Interviewer: The target is Immunity protein 51 of a polymorphic toxin system, from Actinomycetes.

Its sequence is: MSYTLAFWSGGVDLDPADTYRRFGDTGAVDGVEPVDRQLVVQSFAERLPGWTWGGQFLTPPGVDPENGSPVFDVHLGEQLVEFVGYGMTGSAANAVIDAMRALGFRLYDPQTGERFE

The starting antibody Fv, numbered sequentially along each chain, is: VH: QVQLVESGGGVVQPGRSLRLSCAASGFKFNNVAMHWVRQAPGKGLEWVAVILPNGNLKYSVDSVKGRFTISRDNSKNTLFLQMNSLRAEDTAVYYCAKVAEDPLVFVALDVWGQGTTVTVSS VL: QSVLTQPPSVSAAPGQKVTISCSGSSSSSRYYLLSWYQQLPGTAPKLLIYDYNSRPSGIPDRFSGSKSGTSTTLGITGLQTGDEADYYCGTRLRKYRNYVFGGGTKLTVL

Folding the sequences together gives this model.
């Protein structure tokens, strides 16, 4: 069971579902701002103390031996940042969303097609 | 000093099983994904499987699905590959490799073991 | 069958430059943040380049990487006989979550 949280900045006049599809097709979308990948990693270290990176995998603190620990498989692209959460809790998802919003990114939920402010 | 040491290779007949181990030291094993990569004689590298830090998430190449199981014991800093129903085409040197701990390195396999040889022959 | 395509071999004289290409063979290879690996004869592979053009500590600057569209290139200047090796590109395919390698390129220094 996984849930994807997608993020990009800019492209405010673009259709969100089409924009998301175009990242998959072309890798770059005119009007979408570039991602500063180093800044994302730095900001997560500051805002989410206790979360650890193992390569592209991001793990919140606290392990429940019975349920395992949630993990995010993170794609730090040139214009798109995606978090694929396995065992994701509402609190872990909100932590990611809040950290990305602080950097000026807006959430797109590819499961529902919703674009958030 | 980061080190990965594979063991458990050998000569076995088709249809038999073998279990490979990879002993890790010099880094926080619990924090990184681990991979198995194989190389048949005279051939290129073929990715086999990955296991994520929490041990619950695993992916493998289609040709080994249902036959090979990657696992890890974080308390012993050890990665495993259980290989069942072995076939001649599984003959290869098997390497373990770790993902770089820096997320800006993007799944790069920054340290490799020396490999252990598996020969499947009738 | 690899989804990443490399030429099977390249050659050049000592002191010269060579390039090795790595390009996607299908739409499943759209995520192209590639690494390059060097495998000297009889040894395990070693990470040479990551994230397009970044060198790990200890890799000399005569090894370089570049990206153009869906293609990635390894460049080697000032070739030495010790550079004779197999070179592999590798990446994670976003769609399938699998890691993949190119077929490898044998570099001969003549």

Designer: All structures and binding effects here are computed estimates, untested by experiment.

Interviewer: Does VL Y99W, in CDR-L3, give stronger binding than the starting design?

Designer: No, predicted binding is about the same, so the start remains the current lead. Neither aromatic side chain makes steady contact with the target. Elsewhere, VH F106 trades target R37 for Q56, V74 and H75, with no evident net benefit.

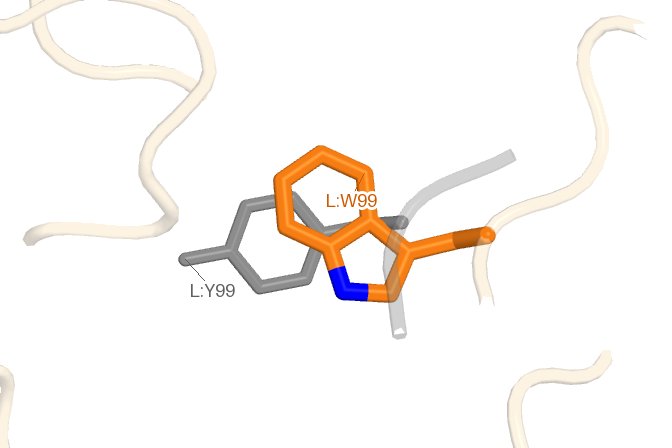
VL Y99W is shown with the old side chain gray and the new one orange, while target residues, blue in close-ups, are too distant to appear. The close-ups each come from a single predicted structure, whose polar contacts are dashed; the description keeps to bonds found in a majority of the models.

Interviewer: Which way does affinity shift with VH L104W in CDR-H3 plus VL Y32L in CDR-L1?

Designer: Downward; affinity likely drops. VH L104 rests against target R37, Q38 and V41 on a helix, while VL Y32 has no stable partner. The variant cannot be placed reliably, so its contacts are unknown. Tryptophan may crowd the helix, but either replacement could be responsible.

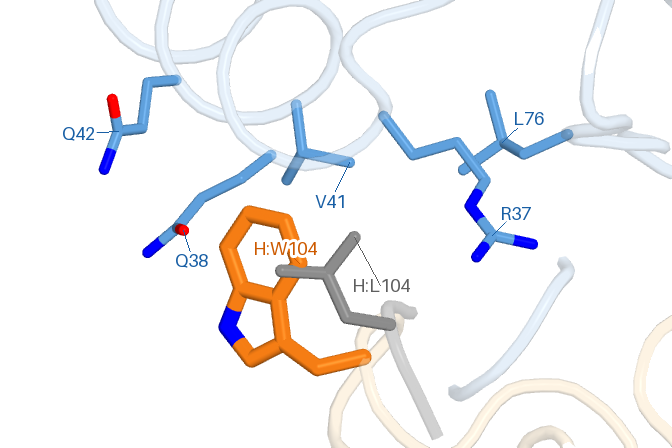
VH L104W is shown with target R37, Q38, V41, Q42 and L76.

Interviewer: What's the likely effect of VL Y32D alone?

Designer: Likely a gain in binding, making this the current lead. Where tyrosine has no lasting contact, aspartate hydrogen-bonds to target H75. A short carboxylate plausibly suits that histidine. VH N54 also picks up target P65, and VH F106 exchanges target R37 for Q56 and V74.

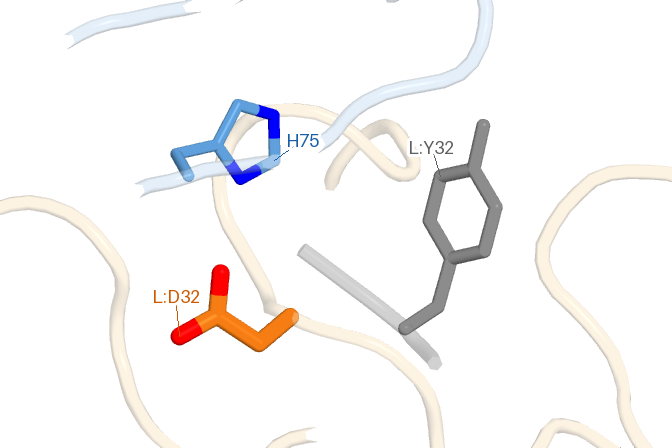
VL Y32D is shown beside target H75, with the old binder laid onto the new pose.

Interviewer: Would you keep or drop a variant with VH A33P in CDR-H1 and VL S29G in CDR-L1?

Designer: Keep it; predicted binding improves greatly, and it becomes the current lead. The alanine lies against target F57, whereas proline only grazes G54 and Q56. The serine brushes target F23, G24 and G27, while glycine holds no steady contact.

Those local changes hardly explain the gain. Altered loop shapes might, since VH V32 now meets target G54, VH N74 meets target E66, and VL R92 hydrogen-bonds to the target V74 backbone. Neither replacement can be credited alone.

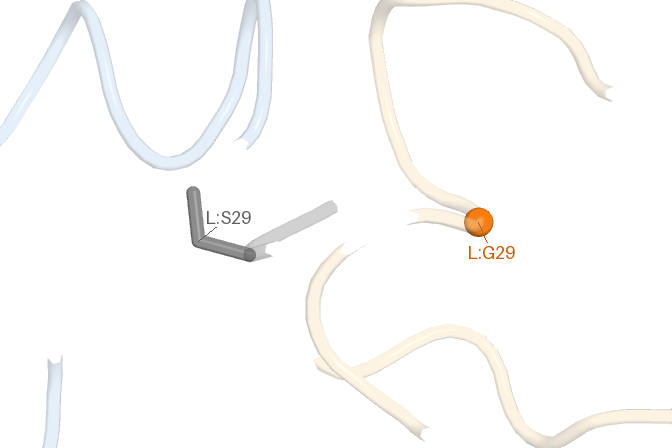
VL S29G is shown with the old binder overlaid on the new pose and no target residue near enough to draw.

Interviewer: Does VH V107Q, in CDR-H3, bind more strongly than the current lead?

Designer: No, modeled binding weakens. Valine sits against target Q56, and glutamine keeps that contact while adding a hydrogen bond to it. The bond may not repay the cost of stripping water from an amide.

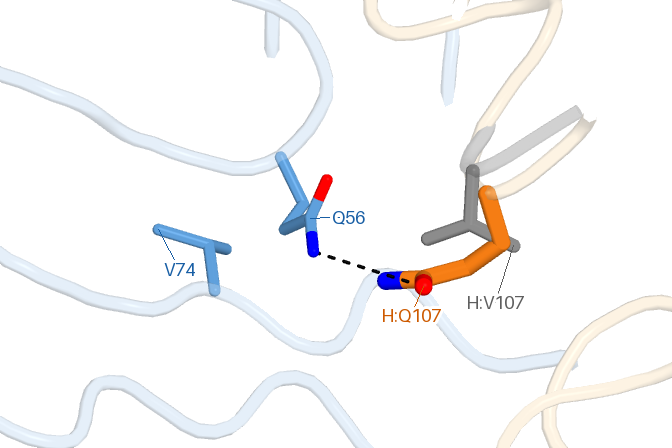
VH V107Q is shown with target Q56 and V74.

Interviewer: Predict how VH N54H/G55N, in CDR-H2, shifts affinity.

Designer: Downward, and likely by a lot. VH N54 touches target F57 and E66, while histidine meets V71 instead. VH G55 has no steady partner, and its replacement only skims target Y86. VL R92 also loses its bond to the target V74 backbone. The loop may need glycine's flexibility or the smaller residue at 54, but this trial cannot separate them.

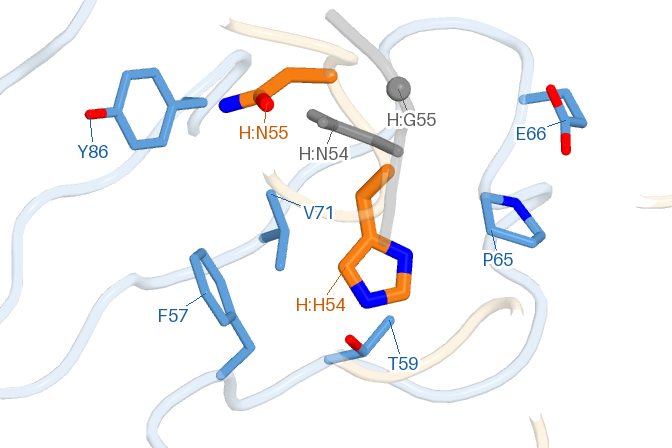
VH N54H/G55N is shown with target F57, T59, P65, E66, V71 and Y86.

Interviewer: What would you expect from VL R30W, in CDR-L1?

Designer: Likely a large loss in binding. Arginine lightly touches target T26 and G27, and tryptophan just reaches G24. Packing is lost between VH N74 and target E66, and between VL R94 and target L80. Such faint local contacts explain little, though a flexible cation may suit the surface near target D25 better than a bulky ring.

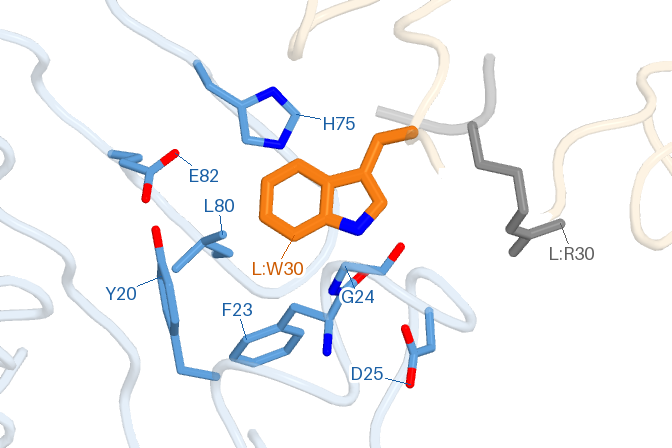
VL R30W is shown near target Y20, F23, G24 and D25, with the old binder laid onto the new pose.

Interviewer: Would you keep VH E101W, in CDR-H3, or drop it?

Designer: Drop it; predicted binding suffers badly. The backbone of VH E101 hydrogen-bonds to the backbone of target G55. Tryptophan loses that bond and makes only glancing contact with target W53, G54 and G55. Its bulk probably keeps the two main chains apart.

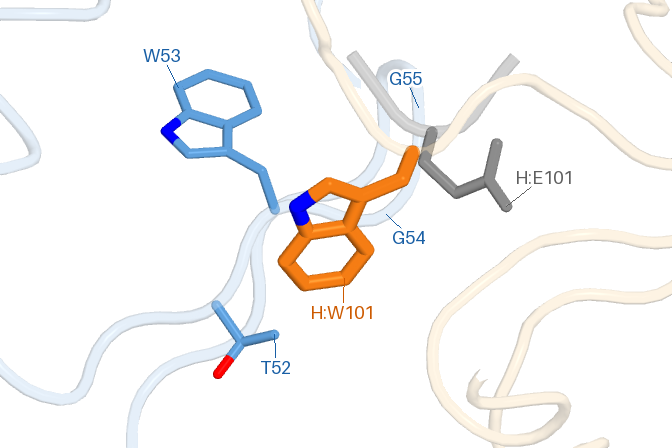
VH E101W is shown with target T52, W53, G54 and G55.

Interviewer: Does VH V107N strengthen binding?

Designer: No, binding is predicted to weaken. Like glutamine, asparagine retains valine's contact with target Q56 and adds a hydrogen bond. Meanwhile VH F106 loses target H75, and VH N74 loses target E66. With amides of both lengths falling short, this position seems to prefer a compact, nonpolar side chain.

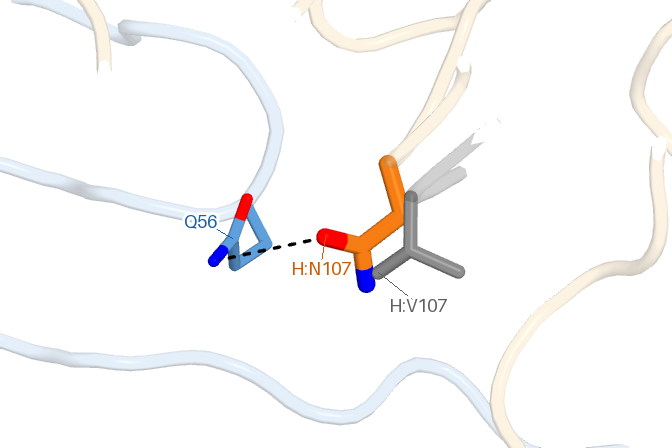
VH V107N is shown beside target Q56.

Interviewer: In which direction does VH E101S move affinity?

Designer: Neither; affinity is likely about unchanged, and the current lead keeps glutamate. Serine preserves the backbone hydrogen bond with target G55. Taken with the tryptophan result, this suggests that the charge is dispensable as long as the side chain lets the backbones meet.

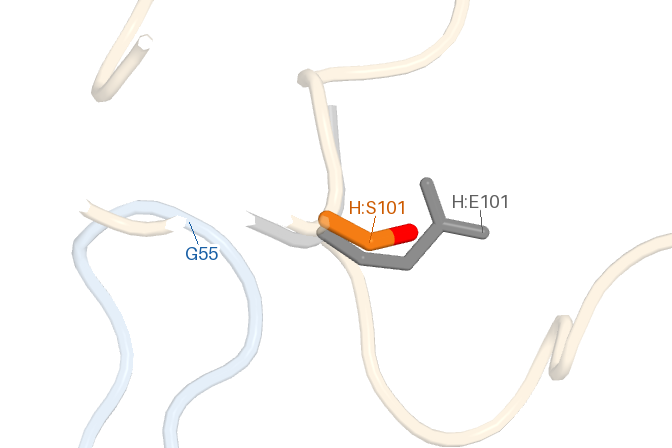
VH E101S is shown beside target G55.

Interviewer: What's the likely effect of VL R97F, in CDR-L3?

Designer: Likely a steep loss in binding. Arginine forms a salt bridge with target D73. Phenylalanine lies against target D73 and Y86 but cannot balance the charge, which probably accounts for much of the loss. VL R92 also lets go of target Q56 and V74. New bonds from VL K95 to target Y20 and E82 do not make up the difference.

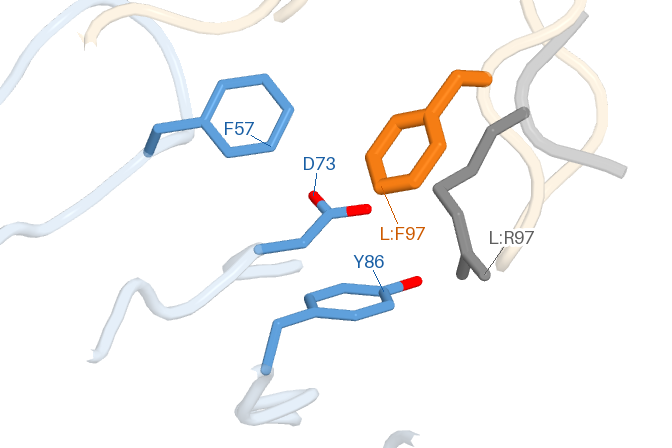
VL R97F is shown with target F57, D73 and Y86, with the old binder overlaid on the new pose.

Interviewer: And VL R92E, in the same loop: keep or drop?

Designer: Drop it; computed binding is far weaker. This arginine leans on target Q56, forms a salt bridge with D73 and hydrogen-bonds to the V74 backbone. The glutamate variant has no trustworthy modeled placement, so I can't describe its contacts. Repulsion from target D73 is a reasonable inference.

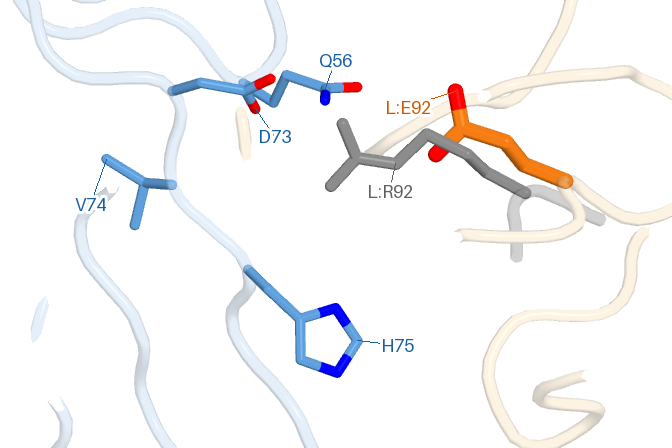
VL R92E is shown with target Q56, D73, V74 and H75.

Interviewer: Does VH L52A, in CDR-H2, bind more strongly than the current lead?

Designer: Yes, stronger binding is predicted, and it takes over as the current lead. Leucine contacts target F57 and D73, while alanine keeps only F57. VH P33 now settles against target G54, G55 and F57, although some contacts disappear, including the backbone bond from VH A100 to target G55. The smaller side chain may allow a closer fit around target F57 while taking a greasy group away from the charged D73.

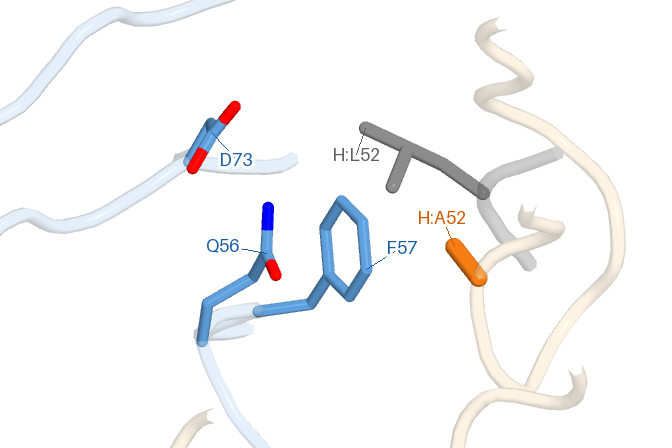
VH L52A is shown with target Q56, F57 and D73.

Interviewer: Predict the shift in affinity from VH P33L, in CDR-H1.

Designer: Downward; affinity likely falls sharply. Proline fits against target G54, G55 and F57, whereas leucine contacts Q56 and F57. VH Y59 loses its packing with target F57 and D73 and its hydrogen bond to D73. Gains elsewhere, including a salt bridge from VL D51 to target R37, don't compensate. The larger, more flexible side chain may change how the binder sits.

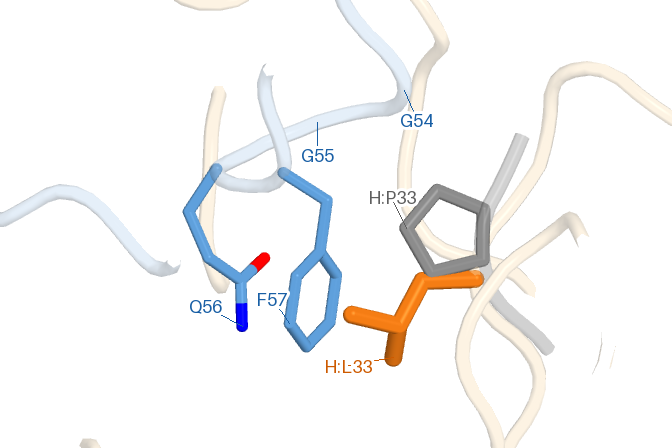
VH P33L is shown with target G54, G55, Q56 and F57.

Interviewer: Which design ranks best overall?

Designer: The one carrying VH A33P/L52A and VL S29G/Y32D. It is predicted to bind far better than the start, and its interface is modeled with confidence.

Its sequence is: VH: QVQLVESGGGVVQPGRSLRLSCAASGFKFNNVPMHWVRQAPGKGLEWVAVIAPNGNLKYSVDSVKGRFTISRDNSKNTLFLQMNSLRAEDTAVYYCAKVAEDPLVFVALDVWGQGTTVTVSS VL: QSVLTQPPSVSAAPGQKVTISCSGSSSSGRYDLLSWYQQLPGTAPKLLIYDYNSRPSGIPDRFSGSKSGTSTTLGITGLQTGDEADYYCGTRLRKYRNYVFGGGTKLTVL

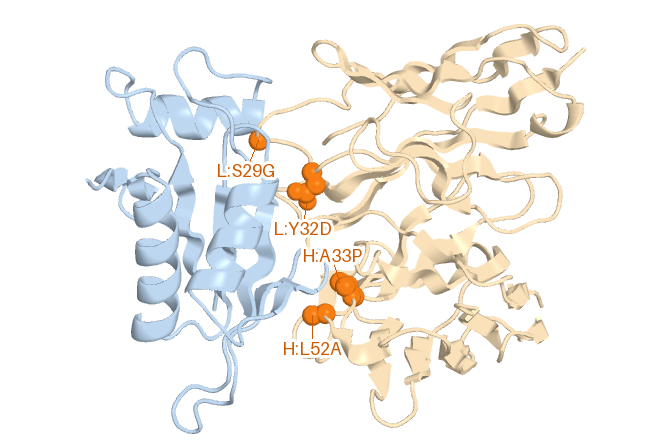
The whole final complex is shown with the target pale blue, the binder pale orange and the side chains that differ from the start as orange spheres.

Interviewer: What does this target want from a binder?

Designer: The predictions favor positive charge facing its acidic residues, especially VL R92 and R97 at target D73. VL R94 and K67 likewise pair with target E82 and E78, though no trial varies them. In CDR-L1, they favor aspartate at VL 32 for target H75, and arginine at VL 30, which in the final model bonds to the backbone of target G24 and D25.

Around target G54 to F57, compact side chains fare best: alanine at VH 52, valine at VH 107 and proline at VH 33, whose advantage over alanine is seen only together with VL S29G. VH 101 accepts glutamate or serine. Larger residues complete the modeled interface, with VH Y59 bonding to target D73 and Y86, VH F106 covering target W53, V74 and L76, and VH L104 resting on the target helix at Q38 and V41.

The predictions argue against removing or reversing the positive charges near target D73, against bulky replacements at VH 33, VH 101 or VL 30, and against making VH 107 polar for the sake of an extra hydrogen bond.